The target is TsaE, a tRNA threonylcarbamoyladenosine biosynthesis protein from Snodgrassella.

Target sequence: MPASKIREFFLAGENNTLQLSKRFAQHISSPLIIWLEGDLGAGKTTFTRGLLNALGYNGAVKSPTYNIVETYSFNGFNLNHFDLYRFQSPEEWLDAGLDELITADSINLIEWPQLGGDLAPPADIILNITISSSGRTVQINAVTAHGINILNKIIE

Starting minibinder sequence: SEEEEEKLKEEAENILDALDEFESELNELKDVMPDNEELQALIEVFKELTEVLKELVKEALEEGNKEAQDAAFDAFLTLMKEFEAESRAIIAQ

Backbone model:
Amino acid sequence: MPASKIREFFLAGENNTLQLSKRFAQHISSPLIIWLEGDLGAGKTTFTRGLLNALGYNGAVKSPTYNIVETYSFNGFNLNHFDLYRFQSPEEWLDAGLDELITADSINLIEWPQLGGDLAPPADIILNITISSSGRTVQINAVTAHGINILNKIIE
Amino acid sequence: SEEEEEKLKEEAENILDALDEFESELNELKDVMPDNEELQALIEVFKELTEVLKELVKEALEEGNKEAQDAAFDAFLTLMKEFEAESRAIIAQ
Repeated sequence: MPASKIREFFLAGENNTLQLSKRFAQHISSPLIIWLEGDLGAGKTTFTRGLLNALGYNGAVKSPTYNIVETYSFNGFNLNHFDLYRFQSPEEWLDAGLDELITADSINLIEWPQLGGDLAPPADIILNITISSSGRTVQINAVTAHGINILNKIIE
Repeated sequence: SEEEEEKLKEEAENILDALDEFESELNELKDVMPDNEELQALIEVFKELTEVLKELVKEALEEGNKEAQDAAFDAFLTLMKEFEAESRAIIAQ
């Protein structure tokens, strides 16, 4: 098992979050599992909108809280944005057929992944955004070889 | 000093932006689970507390009171954790 790699960045404002999203867009490739962690209000939605925009999506970015997942199509891959916040139990992952969306051609962003328990797919990258009085701190924990390769490109 | 006043203002603006984003997420949750009366009541309480914290941050900034501003931010962090725990307990029922 490759060792994980962790880096922290300070995000002074929304523009810094969007710049990080742009760096991700430049280097991510399918298949990919990203866990988006952080409190309500931490900036997970801002990161996601920035990522979709940087990948070329210019339409409305819908919150996945109601539908559990929103899917966006690009040349050569889909991006699936999941939000498990309203799960009553982890079994809902399978009951809703969400496992079927995880394919070789998918990039998957999962908010509140812990609510899927062992049924949610394991992460390549864990992104944890925390609030401070002066901005946000993002910790990027790259867990797999694929995740580590991406993180190495982001920090270059 | 002028540098200290500018830093305090920048921090207050960041805190207020986070409070606004938190309130926006509360409103979104309210809309997606409209039939859960217990959750709806919880959301309304936490929206009121969020507004109180916004006013405390604004007041602390006007007075140049960093200690009060820091205390309001610490209260906000606690508020977020409490909402998450209570809302999850309600939803998981």

All structures and binding changes described here are computed predictions, and none was confirmed by measurement.

Trial 1. In helix 1 of the binder, E25 rests against target L40 and hydrogen-bonds to the backbone of target G41. What happens if E25Q removes its charge?

Prediction: The variant binds much more weakly than the starting design, which remains the current lead. Q25 still touches L40 but loses the hydrogen bond, and the salt bridge from binder E21 to target R136 also disappears. A carboxylate probably suits this loop better than a neutral amide does.

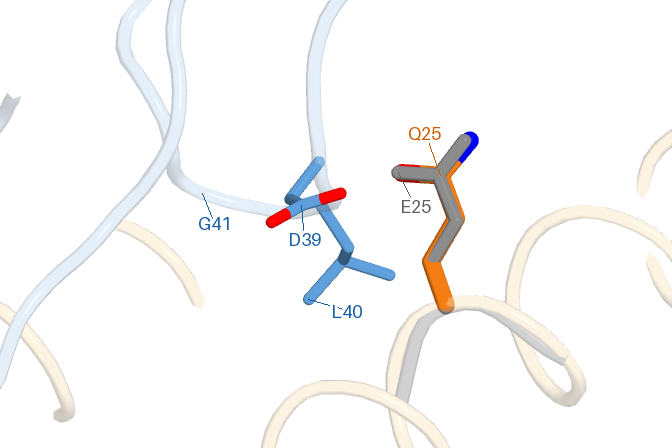
E25Q near target D39, L40 and G41, with the old binder overlaid on the new pose; in close-ups the old side chain is gray, the new one orange and the target blue. Each close-up shows one of several predicted models, with close polar atoms joined by dashes; the text goes by what most predictions agree on, which may be fewer bonds.

Trial 2. Binder E21, a turn earlier, touches target G41 and forms a salt bridge with target R136. How does the aromatic replacement E21F fare?

Prediction: The calculation strongly disfavors it. No reliable bound structure emerges, so the new contacts are unknown. Phenylalanine can neither pair with arginine nor accept hydrogen bonds, which may explain the result.

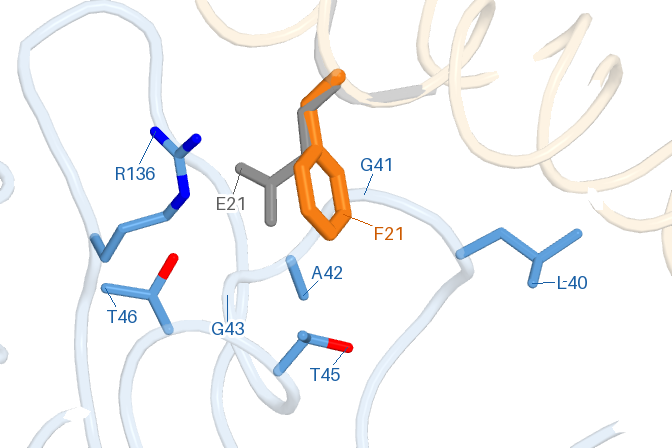
E21F overlaid on the earlier design's pose, near target G41, G43 and R136.

Trial 3. Binder A18 in helix 1 sets its methyl group against target I131. What does removing that group with A18G do?

Prediction: This variant binds more tightly and becomes the current lead. G18 only grazes target G41, I131 and R136. However, binder E21 now touches target G43 and hydrogen-bonds to its backbone, and binder M80 reaches target D39. Losing the methyl may let the helix settle closer to the target.

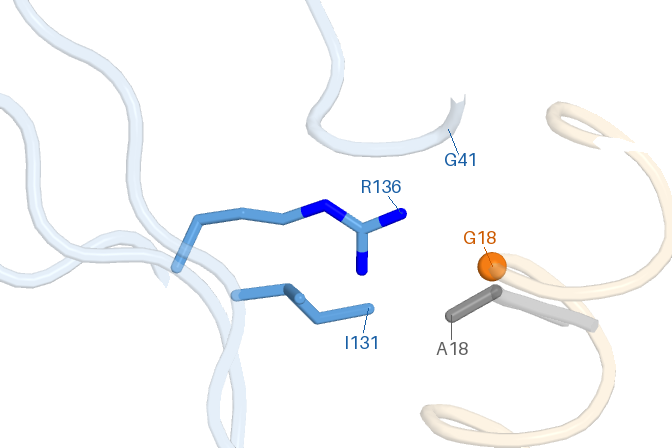
A18G beside target G41, I131 and R136.

Trial 4. The ring of binder F22 in helix 1 lies against target L40. What follows from putting a charge there with F22R?

Prediction: The mutation is expected to hurt badly. The complex cannot be modelled with confidence, but a charged group is plausibly a poor substitute for a ring covering an oily leucine.

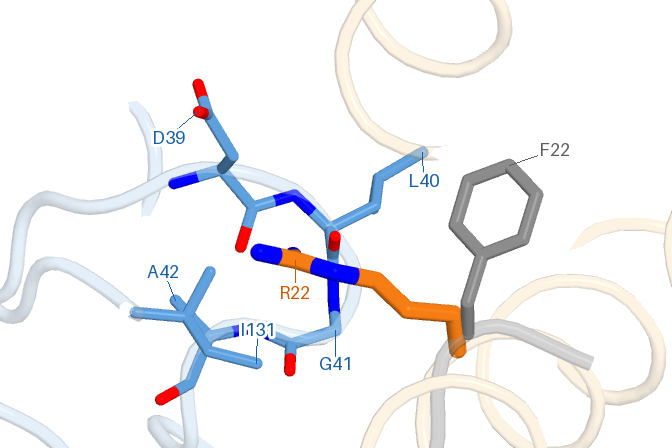
F22R overlaid on the earlier design's pose, near target L40 and I131.

Trial 5. Binder N14 in helix 1 touches target G135 and hydrogen-bonds to target R136 and the backbone of S132 and S133. What is the effect of N14Y?

Prediction: Binding is far weaker than for the current lead. Y14 spreads over target I131 and S133 through R136, hydrogen-bonding to G135 and R136. The backbone bonds to S132 and S133 are gone, though, and binder E21 no longer rests against target G43. The small amide probably fits this turn in a way that a large ring cannot.

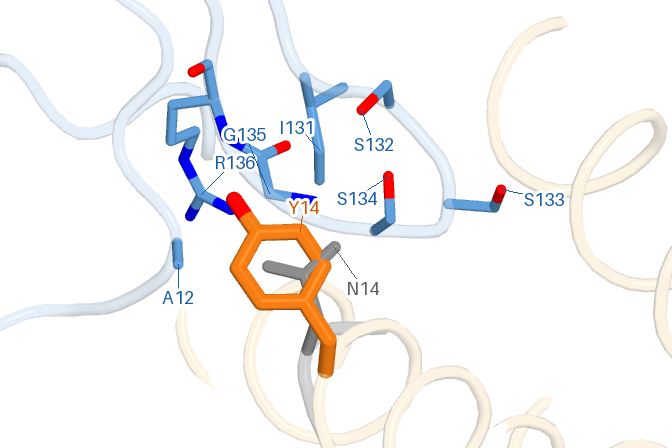
N14Y beside target I131 through R136.

Trial 6. In helix 3, binder K81 forms a salt bridge with target D39. How does K81Y compare?

Prediction: It binds more weakly. Y81 makes no lasting contact with the target, so the charge pairing appears to be lost with nothing to replace it.

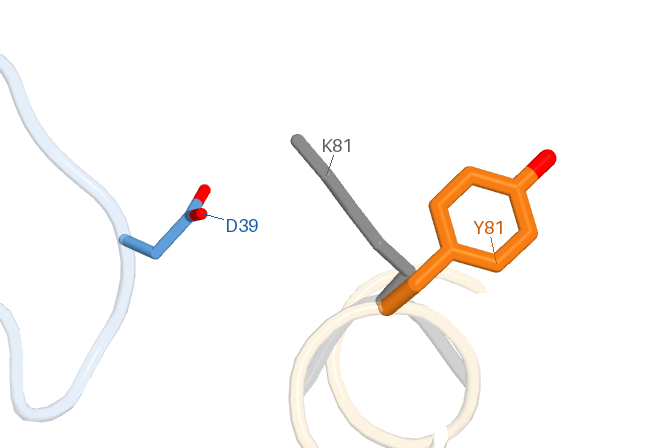
K81Y near target D39.

Trial 7. Binder E28 in helix 1 touches and hydrogen-bonds to target S63. Does shortening it with E28D matter?

Prediction: Binding is about the same, and the current lead stays. D28 keeps both interactions, although binder M33 loses contact with target R86. Either acid seems able to reach the serine.

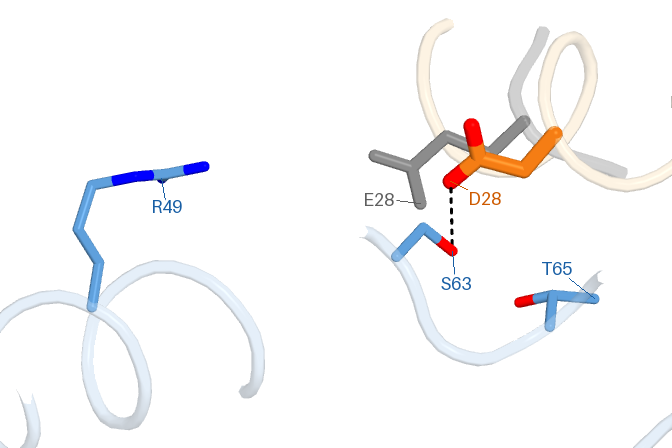
E28D near target R49, S63 and T65.

Trial 8. Binder M80 in helix 3 sits against target D39 and I131. What does the positive charge of M80K bring?

Prediction: The calculation disfavors it. K80 only brushes target D39, L40 and I131, and forms no salt bridge despite the nearby aspartate. It seems to give up methionine's packing without finding a polar partner.

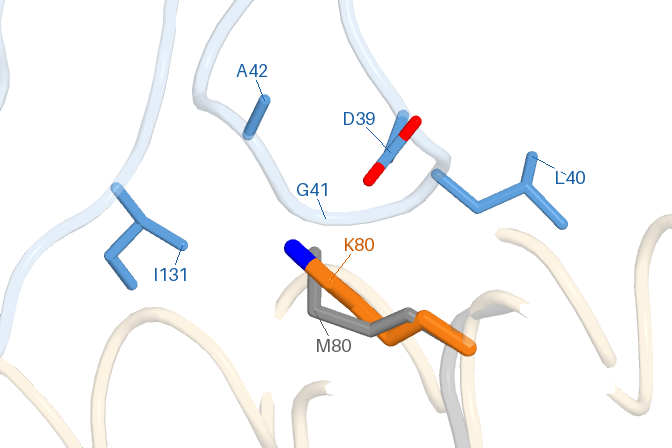
M80K near target D39, L40 and I131.

Trial 9. Binder R88 in helix 3 lies against target Y85 and L115 and hydrogen-bonds to the backbone of Y85 and F87. What happens when R88A trims it?

Prediction: The variant binds much more weakly. A88 has no steady contact with the target, and binder I91 loses its backbone hydrogen bond to target Q88. Binder E21 also stops packing against target G43. Arginine's reach and hydrogen-bond donors probably anchor this end of the helix.

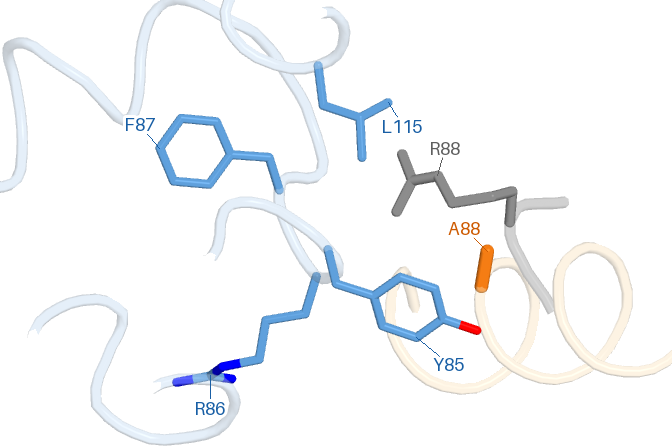
R88A near target Y85, F87 and L115.

Trial 10. Binder L77 in helix 3 makes only glancing contact with target I131. Does the differently branched L77I change anything?

Prediction: The calculation finds little difference, and the mutation is not kept. I77 is just as loosely associated with I131, suggesting that this position contributes little directly.

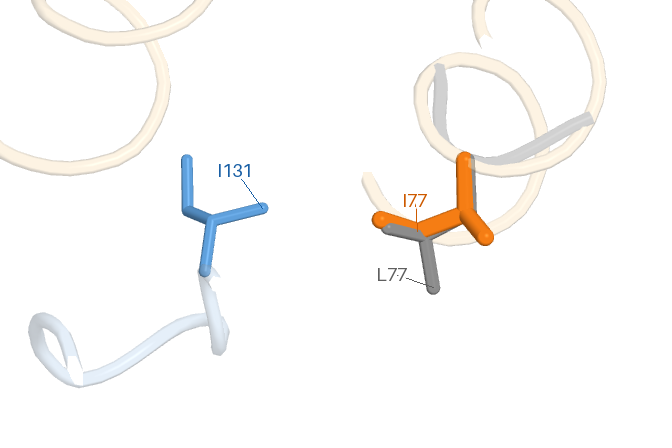
L77I near target I131.

Trial 11. Binder E28 is still hydrogen-bonded to target S63 in the current lead. How does the bulky E28W fare?

Prediction: Binding is essentially unchanged, so E28 stays. W28 lies against target S63, P64, D83 and Y85 and hydrogen-bonds to the P64 backbone. Meanwhile, binder E25 loses its bond to target G41 and sits near the like charges of target D83 and E111. These costs may cancel the added packing.

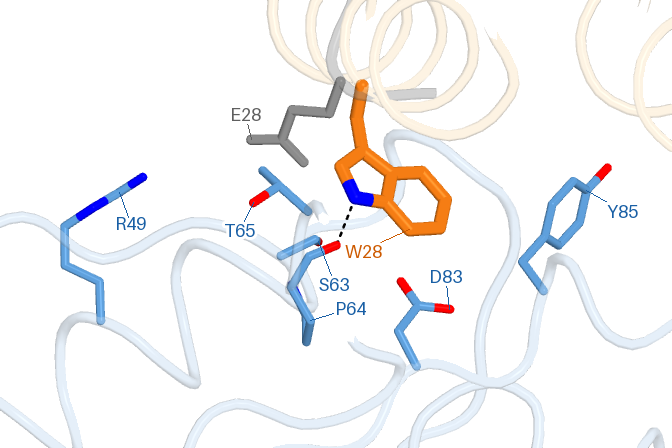
W28, from the E28W mutation, near target S63, P64, D83 and Y85.

Trial 12. Near the end of helix 3, binder I91 rests on target Y85 and R86, and its backbone hydrogen-bonds to target Q88. What does I91R do?

Prediction: It is strongly disfavored. R91 touches Y85 and bonds to its backbone, while binder R88 loses its packing against Y85 and its bonds to target Y85 and F87. The new arginine may displace the existing one, and it puts positive charge near target R86.

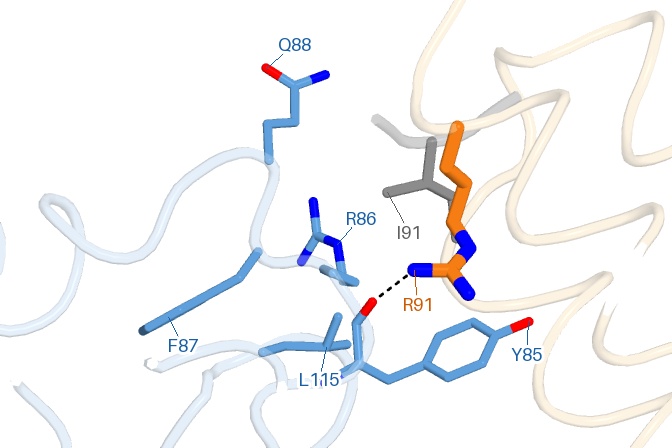
I91R near target Y85 through Q88 and L115.

Trial 13. The small hydroxyl of binder S87 in helix 3 hydrogen-bonds to target Y85. What comes of lengthening the side chain with S87K?

Prediction: Much weaker binding results. K87 touches Y85 without the hydrogen bond, and helix 1 rearranges its contacts. Binder E25, E28 and M33 gain interactions with target T45, R49 and Y66, respectively, but the E28 bond to target S63 is lost, as is the packing of binder L29 and V32 on target Y85 and T65. Lysine is probably too long to fit without shifting the binder.

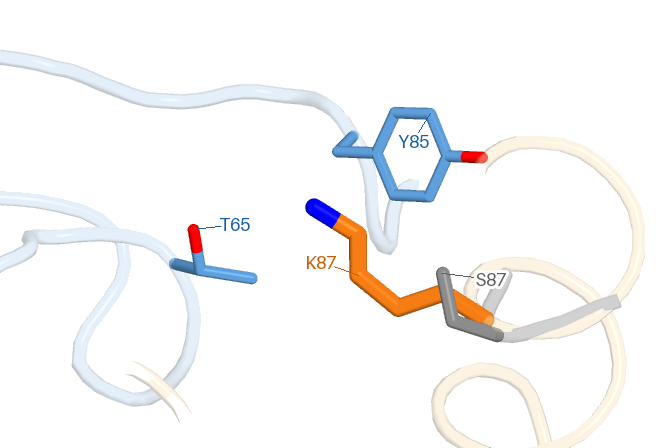
S87K near target T65 and Y85, with the old binder overlaid on the new pose.

Trial 14. Binder N14 bonds to target R136 and the backbone of S132 and S133. How does the smaller, polar ring of N14H perform?

Prediction: This mutation is expected to hurt. H14 bonds to the backbone of target S132 and G135 but not to S133 or R136, and binder I15 loses contact with S133. As with tyrosine, touching more of the turn apparently does not replace asparagine's hydrogen-bond pattern.

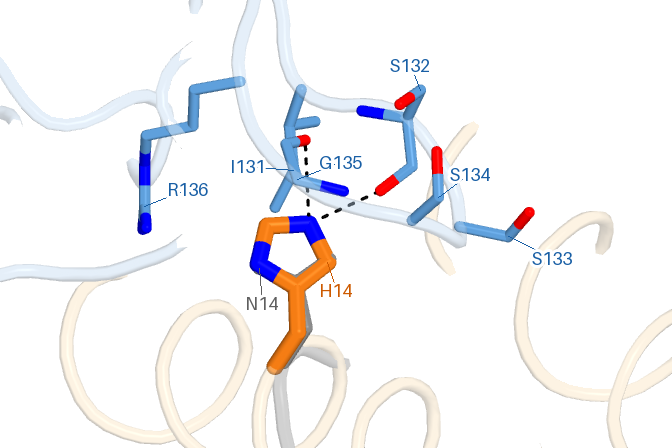
N14H beside target I131 through R136.

Trial 15. Binder M80 contacts target D39 and I131. What happens with the neutral, polar M80Q?

Prediction: Binding is tighter, and A18G/M80Q becomes the current lead. Q80 gives up I131, keeps D39 and hydrogen-bonds to the backbone of target L40. Binder E84 now also touches both D39 and L40 and bonds to the L40 backbone, while binder M33 loses contact with target R86. The amide probably satisfies the loop's backbone in a way that methionine and lysine did not.

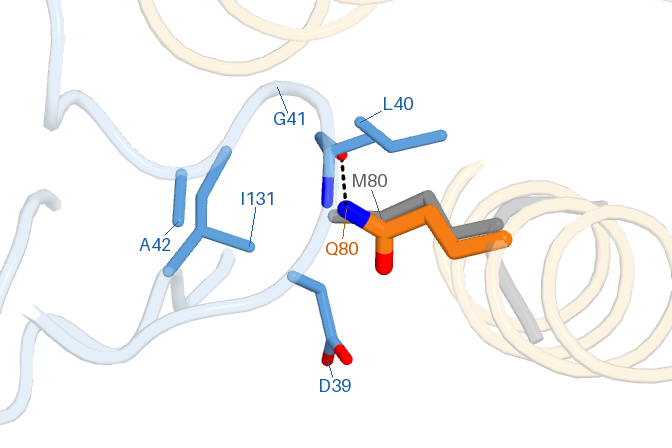
M80Q near target D39, L40 and I131.

Trial 16. Binder Q80 now touches target D39 and bonds to the target L40 backbone. How does the hydrophobic Q80F compare?

Prediction: The variant binds far more weakly than the current lead. F80 lies against D39 and I131, and binder F76 also reaches target I131. However, the hydrogen bond is lost, and binder K81 and E84 no longer pack against D39. Polar bonding seems to be worth more here than added hydrophobic contact.

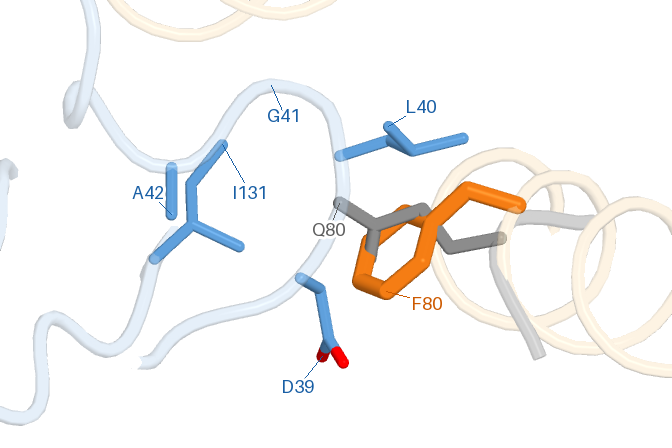
Q80F near target D39, L40 and I131.

Trial 17. Binder E84 in helix 3 touches target D39, L40 and W112 and bonds to the L40 backbone, with its charge close to that of D39. What is the effect of E84Y?

Prediction: The calculation favors neither version, and E84 stays. Y84 rests against target Y85 and W112 and hydrogen-bonds to target Q114. Relief from charge repulsion may be offset by losing the L40 bond and the packing of binder R88 against Y85.

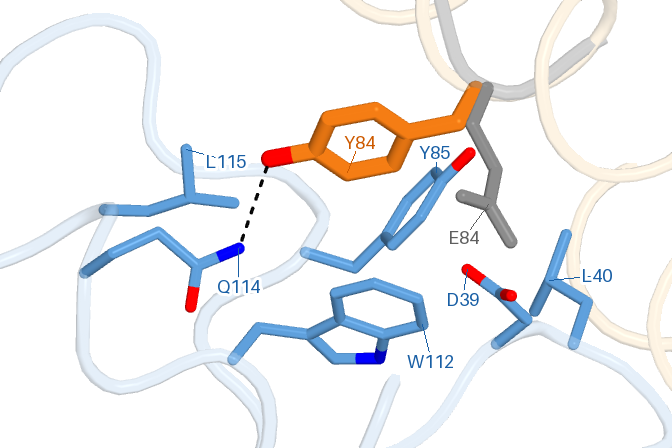
E84Y near target D39, Y85, W112 and Q114.

The best design overall is A18G/M80Q. It is predicted to bind much more tightly than the starting design, with a confidently modelled interface.

Final sequence: SEEEEEKLKEEAENILDGLDEFESELNELKDVMPDNEELQALIEVFKELTEVLKELVKEALEEGNKEAQDAAFDAFLTLQKEFEAESRAIIAQ

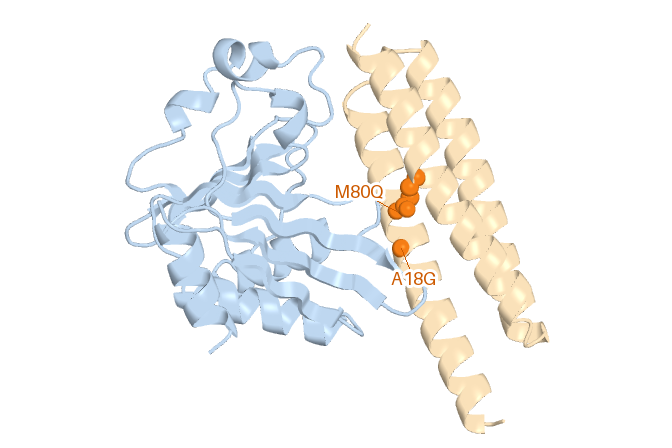
The final complex, with the target in pale blue, the binder in pale orange and the mutated positions shown as orange spheres.

The predictions favor a binder that fits closely around the target loop from D39 to G43. On the binder, that means glutamates at 21 and 25 and glutamine at 80 to hydrogen-bond with the loop's backbone. It also means phenylalanine at 22 against target L40, lysine at 81 to pair with target D39, and glycine at 18, probably to leave room.

On either side, they favor binder N14 at the target's S132 to R136 turn, and a small hydroxyl at 87, arginine at 88 and a hydrophobic isoleucine at 91 around target Y85. Binder positions 28, 77 and 84 tolerate the replacements tried, without predicted gain. The calculations argue against rings at 14, 21, 80 and 81, new positive charges at 22, 80, 87 and 91, neutralizing E25 and trimming R88. Against this target, well-placed hydrogen bonds generally appear to count for more than broader contact.